User: How does this antibody Fv sit on its target, the receiver domain of a putative response regulator from Nitrososphaeria?

Starting design: VH: QVQLQESGAELVRPGASVKLSCKASGYNFTNSYTNWVKQRPGQGLEWIGNIYPKNGTTNYNQKFKDKATLTVDKSSNTAYIQLSSPTSEDSAVYYCTRGGAILQYWGQGTTLTVSA VL: DIQLTQSPALMSASPGEKVTMTCSASSSVNAIYWYQQKPRSSPKPWIYLTDYLGSGVPARFSGSGSGTSYSLTISSMEAEDAATYYCQQGDIYSSTFGGGTKLELK

Target: MRLDSVLSDQTKNTSSNNNQNRLMIVDDETDLLFVYKKALELTGMEIFTFDSPDLAFKEFIENSEKYSLLLTDMRMPSMNGYELINKVKAIRPEIKIILISAYNITQDEINRNLDPTSKIDGLICKPIGLERLREIINECLIMNN

The predicted pose of the binder on its target:
Amino acid sequence: MRLDSVLSDQTKNTSSNNNQNRLMIVDDETDLLFVYKKALELTGMEIFTFDSPDLAFKEFIENSEKYSLLLTDMRMPSMNGYELINKVKAIRPEIKIILISAYNITQDEINRNLDPTSKIDGLICKPIGLERLREIINECLIMNN
Amino acid sequence: QVQLQESGAELVRPGASVKLSCKASGYNFTNSYTNWVKQRPGQGLEWIGNIYPKNGTTNYNQKFKDKATLTVDKSSNTAYIQLSSPTSEDSAVYYCTRGGAILQYWGQGTTLTVSA
Amino acid sequence: DIQLTQSPALMSASPGEKVTMTCSASSSVNAIYWYQQKPRSSPKPWIYLTDYLGSGVPARFSGSGSGTSYSLTISSMEAEDAATYYCQQGDIYSSTFGGGTKLELK
């Protein structure tokens, strides 16, 4: 097991609101995870990255109530982003979901691959600028309606 | 720590409406489904329904829709189940839970006894 | 509604024995969840989505299955495994439980 995000630099989030300030980021491209983590830590949120969707889901089972958003790549070995979304939504149907893809995903593809109760809150086509990513995440977290 | 603290045991007469409570802490109650589950002595588990406190949306097991009413008080993070016209068949342990498909966190249960 | 039938309703096992119990669905489901319940305690989530062990669940437990046929297996019975096990399926709109398998230490 190579990616173990237990060690964080001194960039700790000091926010006292612990109930939903964790973001889970899953992507098999480790360099991209590093870039995302550094960019998003500046928002004060706790960023947990995984290059294995299976390990991400095991962490989610244990700490599901602490996460506010899942940001997942669509294509990954062993378990694609649709499968991960369906599994996470089975535990917490209210969690916010952003799906990232290297190509434009159609609504028909979403309908075929996501369970009816698995709605996504954002769909991003790579590449995406880090400032724009932060904006999308903030909009997603504010949208409670 | 996620906690669901249920009200104490109740003894009621047949027909006397009863309301059980479940106080939640350690998670975002307003943005989470609260479920209720019934377990009669020596019998299995029955899902009664759930409520989403943010907007009050409920989903009921058809068996219980004329028996149970689910409500919440968001300001106190408390969920309620009200049982109408209780009979001996309603004597059971009632659990509140937090969960989606799987019921991940459970209260300790409230024993309701409906006297014959 | 989907009915879940657990078999056997009651079973015994000696320490070290392999235990297998089953959960059959009246029509195909995507996954089964398992709960362990000990006397005077609330049910505890045990196995998620057919085969993911819950937090703190010993590795001797496993789950498997697809479609209408699912099982929970204990590779080597321990005294602490004596409990009633329930299977469950559903979503936020509808949820059903099996009748339970009571596992006793022999």
């Amino acid at each position: 097991m190579r990616l173990d995000s237990v060690l964080s630099d001194q960039t700790k989030n000091t926010s006292s609101n612990n109930n939903q300030n964790r973001l889970m980021i899953v992507d098999d491209e480790t360099d991209l995870l590093f870039v995302y983590k550094k960019a998003l830590e500046l928002t004060g949120m706790e960023i947990f990255t995984f290059d294995s969707p299976d390990l991400a889901f095991k962490e989610f089972i244990e700490n599901s109530e602490k996460y506010s958003l899942l940001l997942t790549d669509m294509r990954m070995p062993s378990m694609n982003g649709y499968e991960l979304i369906n599994k996470v939504k089975a535990i917490r149907p209210e969690i916010k979901i952003i799906l990232i893809s290297a190509y434009n995903i159609t609504q028909d593809e979403i309908n075929r691959n996501l369970d009816p109760t698995s709605k996504i809150d954002g769909l991003i086509c790579k590449p995406i600028g880090l400032e724009r990513l932060r904006e999308i995440i903030n909009e997603c977290l504010i949208m409670n309606n | 720590q996620v906690q669901l603290q249920e009200s104490g045991a109740e003894l009621v007469r047949p027909g006397a409406s009863v309301k059980l409570s479940c106080k939640a802490s350690g998670y975002n109650f307003t943005n989470s489904y609260t479920n209720w589950v019934k377990q009669r002595p020596g019998q299995g588990l029955e899902w009664i329904g759930n409520i989403y406190p943010k907007n009050g949306t409920t989903n009921y097991n058809q068996k219980f829709k004329d028996k149970a009413t689910l409500t919440v008080d968001k300001s106190s993070n408390t969920a309620y189940i009200q049982l109408s016209s209780p009979t001996s068949e309603d004597s059971a342990v009632y659990y509140c839970t937090r969960g989606g498909a799987i019921l991940q966190y459970w209260g300790q249960g409230t024993t309701l006894t409906v006297s014959a | 509604d989907i009915q879940l039938t657990q078999s056997p309703a009651l079973m015994s096992a000696s320490p070290g024995e392999k235990v297998t119990m089953t959960c059959s669905a009246s029509s195909s489901v995507n996954a089964i969840y398992w709960y362990q319940q000990k006397p005077r305690s609330s049910p505890k989530p045990w196995i998620y989505l057919t085969d993911y062990l819950g937090s703190g669940v010993p590795a001797r437990f496993s789950g498997s299955g697809s479609g209408t046929s699912y099982s929970l297996t204990i590779s080597s019975m321990e005294a602490e495994d004596a409990a009633t096990y329930y299977c469950q399926q559903g979503d936020i709109y509808s949820s059903t439980f099996g009748g339970g398998t009571k596992l006793e230490l022999k």

Advisor: All structures and outcomes here are computed predictions, with no binding measurements behind them. Numbering is sequential along each chain; binder residues carry VH or VL, and unlabelled residues are the target's.

CDR-H3 forms backbone hydrogen bonds with Ala90 and Ile91 at a helix end, while VH Arg98 makes salt bridges with Glu65 and Glu94. CDR-H1 lies against Pro93 and Glu94, and CDR-L2 covers Phe57 and Lys87.

User: VL Tyr52 hydrogen-bonds to Asp54 and contacts Phe57 and Lys87; VL Ile92 touches Pro93. Is the predicted effect of VL p.Tyr52Thr/p.Ile92Val on affinity positive, negative, or null?

Advisor: Strongly negative. No reliable pose emerges. Both replacements shorten contacting side chains, probably removing packing, but their effects cannot be separated.

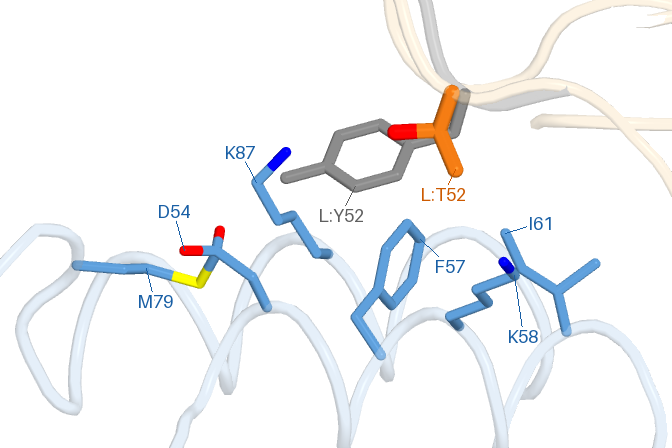
VL p.Tyr52Thr near Asp54, Phe57 and Lys87, with the old side chain gray, the new orange and target residues blue. In every panel, a dashed line is a polar contact in that particular model; a bond that most other predictions lack is treated as absent in the text.

User: VH Gly100 shares a backbone hydrogen bond with Ile91. Does VH p.Gly100Trp favour or disfavour binding?

Advisor: It greatly disfavours predicted binding. The binder cannot be placed confidently, perhaps because the indole has no room where the backbones meet.

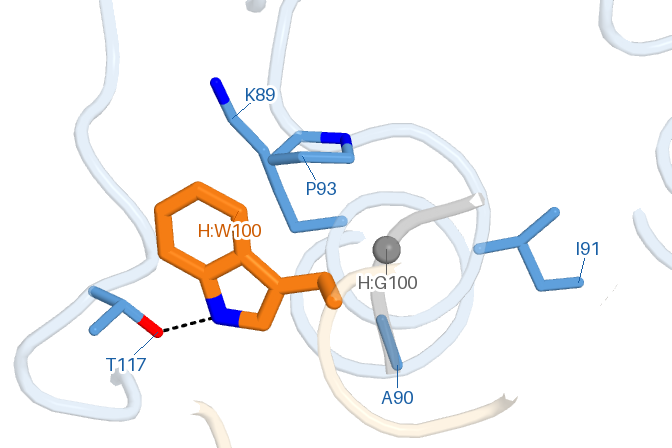
VH p.Gly100Trp near Ala90, Ile91 and Pro93.

User: Neither VH Thr58 nor VL Gly54 steadily contacts the target. Tell me what VH p.Thr58Ile/VL p.Gly54Ala does to affinity.

Advisor: Lowers it, in the prediction. The new residues make no steady contact either, so the contacts leave this unexplained.

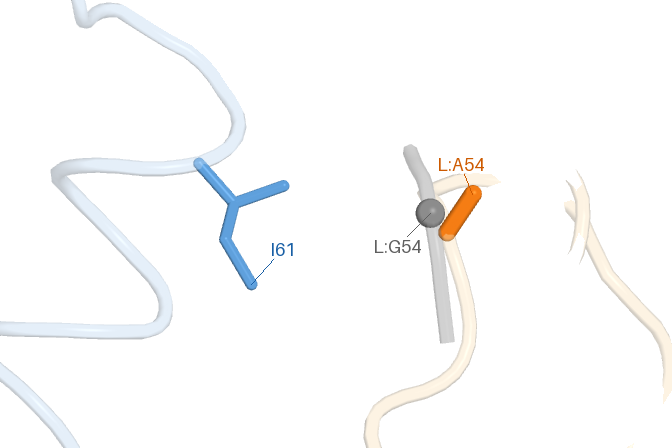
VL p.Gly54Ala near Ile61.

User: Framework residue VL Tyr48 rests against Ile61 and Ile91. Does the VL p.Tyr48Val variant gain or lose affinity?

Advisor: It loses predicted affinity heavily, and its pose is uncertain. Valine is hydrophobic but probably too short to span both isoleucines.

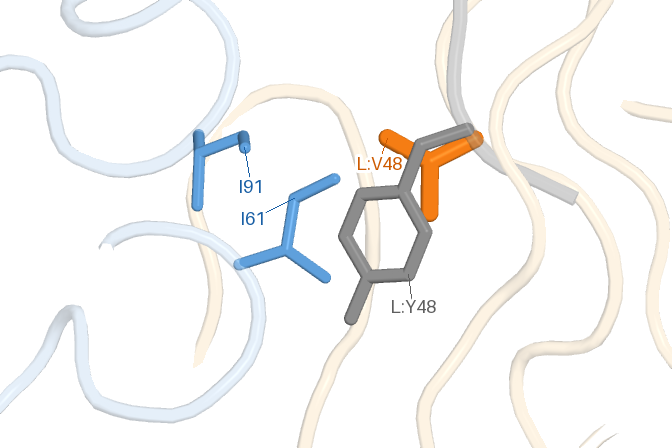
VL p.Tyr48Val near Ile61 and Ile91.

User: VH Tyr33, in CDR-H1, lies against Pro93. Is the effect of VH p.Tyr33His positive, negative, or null?

Advisor: Positive for predicted affinity, making this the current lead. Histidine forms two hydrogen bonds with Glu94, one involving backbone, and VH Ser32 gains one to Arg92. Polar pairing with this charged loop seems to outweigh losing VH Ile102's packing against Ile91 and VH Gln104's bond to the Ile61 backbone.

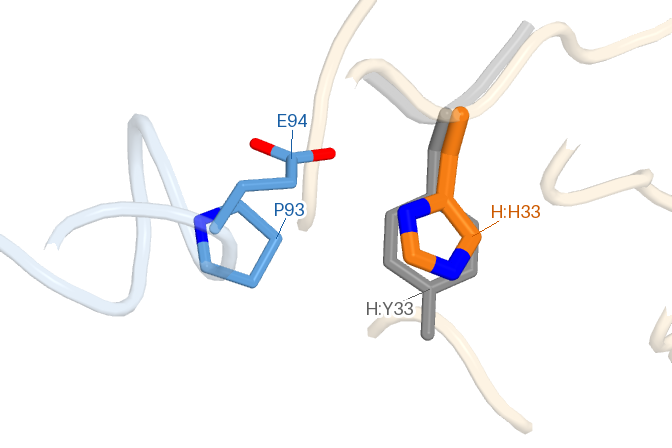
VH p.Tyr33His near Pro93 and Glu94.

User: In the current lead, VH Gly100 only grazes Ala90, Ile91 and Pro93. Comment on whether VH p.Gly100Pro favours or disfavours binding.

Advisor: It sharply disfavours modelled binding, leaving no dependable pose. Proline restricts the backbone and removes its amide hydrogen, either of which could disrupt CDR-H3.

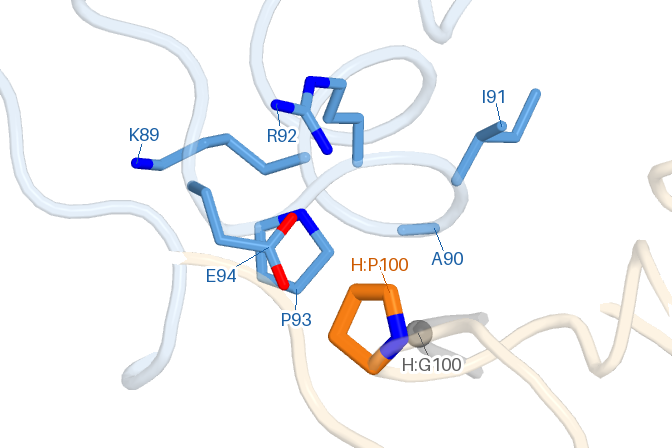
VH p.Gly100Pro, overlaid on the lead's pose, near Ala90, Ile91 and Pro93.

User: At that same lightly touching glycine, what does VH p.Gly100Tyr do to affinity?

Advisor: Lowers predicted affinity steeply, again without a settled pose. Together with tryptophan and proline, this suggests a need for glycine's small size or backbone freedom.

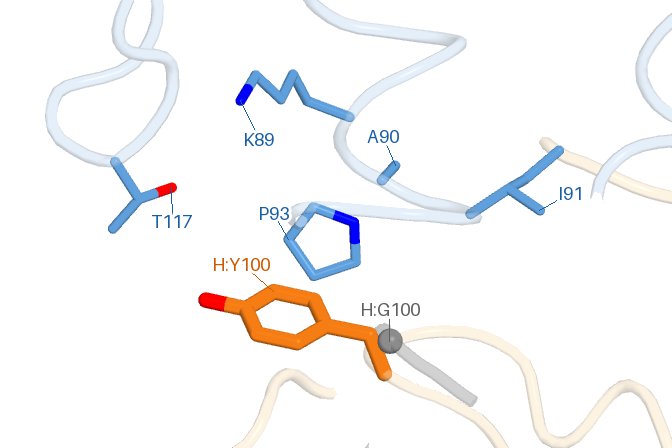
VH p.Gly100Tyr near Ala90, Ile91 and Pro93.

User: VH Ser32 hydrogen-bonds to Arg92, and VH Gln104 to Ser64. Tell me whether the VH p.Ser32His/p.Gln104Ala variant gains or loses affinity.

Advisor: It is predicted to lose a great deal. Its placement is unreliable. Histidine may crowd the target loop, and alanine lacks glutamine's hydrogen-bonding amide, but neither is isolated as the cause.

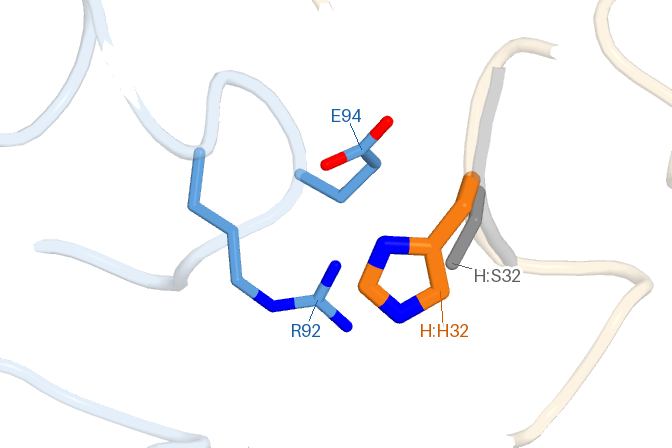
VH p.Ser32His, overlaid on the lead's pose, near Arg92 and Glu94.

User: VH Tyr52, in CDR-H2, leans on Glu94. Is VH p.Tyr52His positive, negative, or null for affinity?

Advisor: Strongly negative in the prediction, with no trustworthy pose. The smaller, more polar ring may cover Glu94 less well.

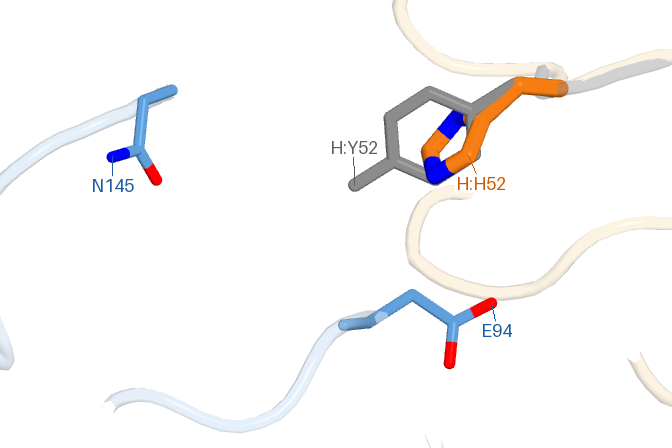
VH p.Tyr52His, overlaid on the lead's pose, near Glu94 and Asn145.

User: Returning to VH Ser32 and its bond to Arg92, does VH p.Ser32Gly favour or disfavour binding?

Advisor: It favours predicted binding and joins VH His33 in the current lead. Glycine only brushes Glu94, but VH Arg98 gains packing and a salt bridge with Glu65, and VH Ile102 regains Ile91. VH Tyr105 loses a hydrogen bond to Glu65. Removing the side chain may let neighbouring CDR-H3 settle better.

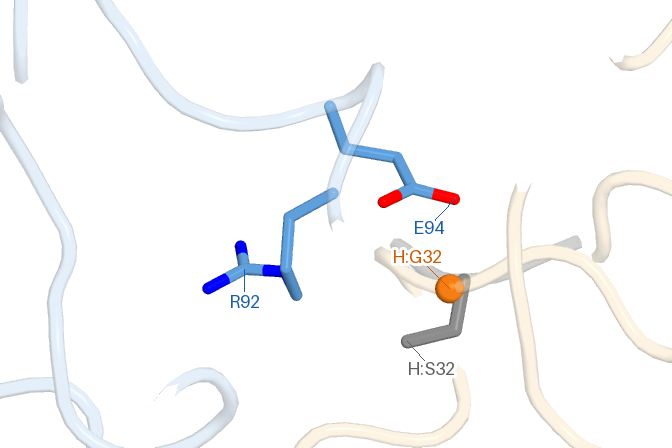
VH p.Ser32Gly near Arg92 and Glu94.

User: VH Tyr52 still rests on Glu94, while VL Tyr33 skims Ala90. Tell me what VH p.Tyr52His/VL p.Tyr33Phe does to affinity.

Advisor: Lowers computed affinity greatly. Histidine hardly reaches Glu94, and phenylalanine just grazes Ile91. VH Gly100 loses its backbone bond to Ile91, while VH Val2 and VH His33 lose packing against Glu65 and Glu94, respectively. The VH replacement is the likelier cause, given its effect alone on the previous lead.

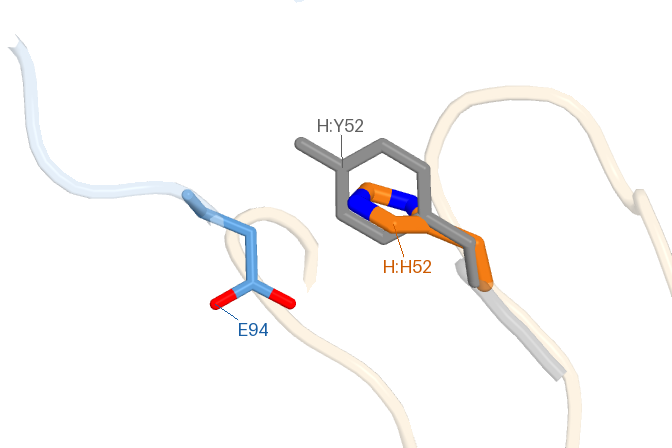
VH p.Tyr52His near Glu94.

User: VL Tyr33 skims Ala90, and VL Leu49 contacts Phe57 and Lys87. Does the VL p.Tyr33Glu/p.Leu49Ile variant gain or lose affinity?

Advisor: It gains predicted affinity, and both replacements enter the current lead. Glutamate makes no steady contact, while isoleucine keeps leucine's partners. VH Ile102 adds packing and a backbone hydrogen bond with Ala90, although VH Tyr105 loses packing against Glu65 and VL Asp91 against Thr117. The pair may help seat CDR-H3 on the helix end; neither can be credited alone.

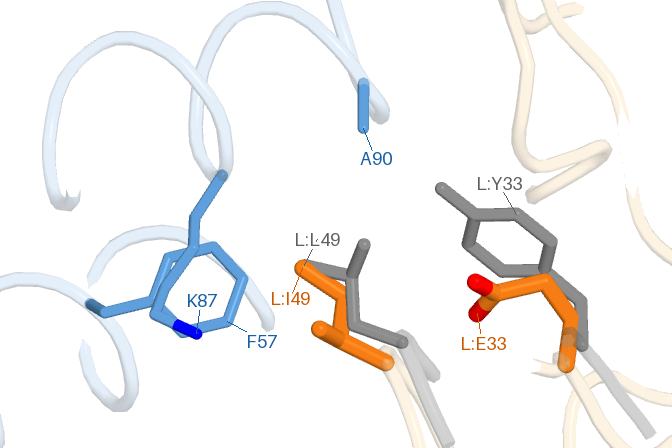
VL p.Tyr33Glu/p.Leu49Ile near Phe57, Lys87 and Ala90.

User: VL Tyr52 now hydrogen-bonds to Asp54 and contacts Phe57, Lys58 and Ile61; VL Ser55 hydrogen-bonds to Glu62. Is the effect of VL p.Tyr52His/p.Ser55Gly positive, negative, or null?

Advisor: Strongly negative for predicted affinity. No convincing pose remains, plausibly because both hydroxyls serving these acidic residues disappear. Both variants replacing VL Tyr52 fare badly, though neither isolates it.

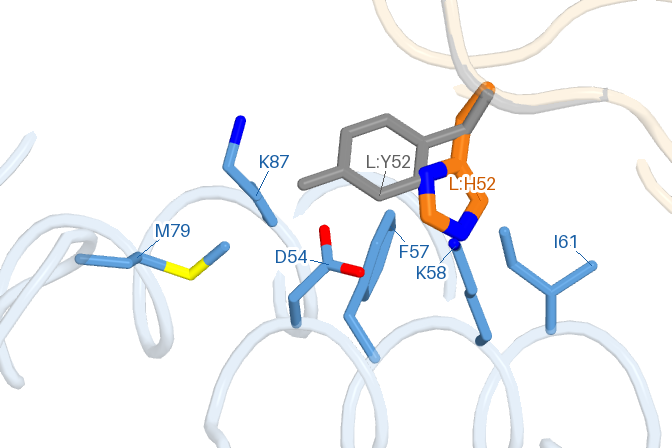
VL p.Tyr52His, overlaid on the lead's pose, near Asp54, Phe57, Lys58 and Ile61.

User: VH Ile102 nestles against Ala90 and Ile91 and bonds to the Ala90 backbone. Comment on whether VH p.Ile102Leu favours or disfavours binding.

Advisor: It disfavours predicted binding. Leucine keeps the backbone bond but loses the packing, even as VL Tyr52 picks up Lys87. Isoleucine's branching close to the backbone probably fits better.

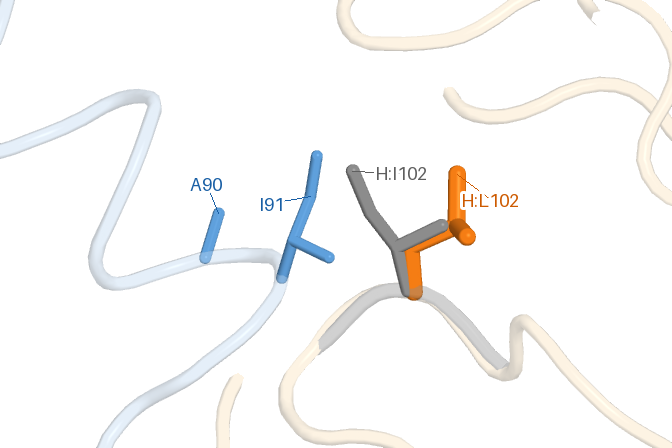
VH p.Ile102Leu near Ala90 and Ile91.

User: VL Tyr48 still spans Ile61 and Ile91. What does VL p.Tyr48Met do to affinity?

Advisor: Lowers modelled affinity. Methionine holds only Ile61. VH Ile102 also loses Ile91, and VL Tyr52 its bond to Asp54, though VL Asp91 regains Thr117. A flexible chain may support this patch less well than a ring.

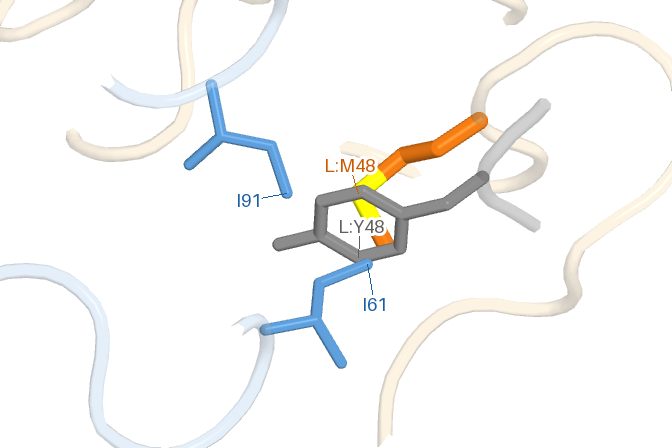
VL p.Tyr48Met near Ile61 and Ile91.

User: At that same tyrosine on the two isoleucines, does the VL p.Tyr48Phe variant gain or lose affinity?

Advisor: It loses predicted affinity. Phenylalanine keeps both partners and VL Tyr52 adds Lys87, so the contacts do not explain the loss. The hydroxyl may matter, since valine and methionine lack it too.

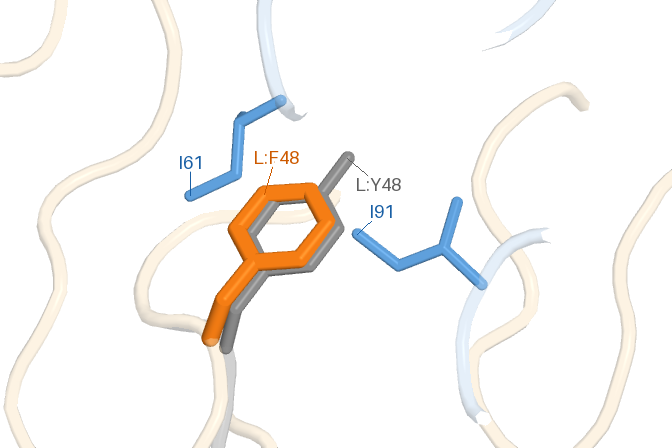
VL p.Tyr48Phe near Ile61 and Ile91.

User: Which design is best overall?

Advisor: The one carrying VH p.Ser32Gly/p.Tyr33His and VL p.Tyr33Glu/p.Leu49Ile. It is predicted to bind far better than the start, with a confidently modelled interface.

Final design: VH: QVQLQESGAELVRPGASVKLSCKASGYNFTNGHTNWVKQRPGQGLEWIGNIYPKNGTTNYNQKFKDKATLTVDKSSNTAYIQLSSPTSEDSAVYYCTRGGAILQYWGQGTTLTVSA VL: DIQLTQSPALMSASPGEKVTMTCSASSSVNAIEWYQQKPRSSPKPWIYITDYLGSGVPARFSGSGSGTSYSLTISSMEAEDAATYYCQQGDIYSSTFGGGTKLELK

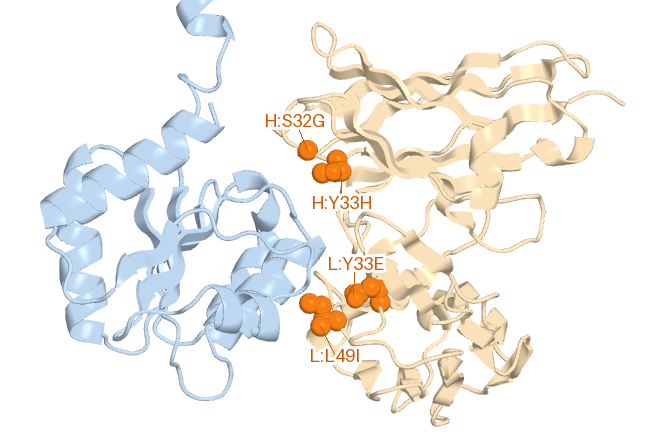
The final complex, with the target pale blue, the binder pale orange and side chains differing from the start as orange spheres.

User: What does this target want from a binder?

Advisor: The predictions favour a CDR-H3 backbone hydrogen-bonded to Ala90 and Ile91 through VH Gly100, VH Ala101 and beta-branched VH Ile102. Around Glu94, they favour tiny VH Gly32, hydrogen-bonding VH His33 and the broad ring of VH Tyr52, with positively charged VH Arg98 bridging to Glu65.

On the helical face, VL Tyr48 covers Ile61 and Ile91, and VL Ile49, favoured together with VL Glu33, covers Phe57 and Lys87. The hydroxyls of VL Tyr52 and VL Ser55 appear to suit Asp54 and Glu62.

The predictions argue against large rings or proline in place of VH Gly100, histidine for VH Tyr52, and aliphatic substitutes for VL Tyr48. Even the conservative VH p.Ile102Leu and VL p.Tyr48Phe cost predicted affinity.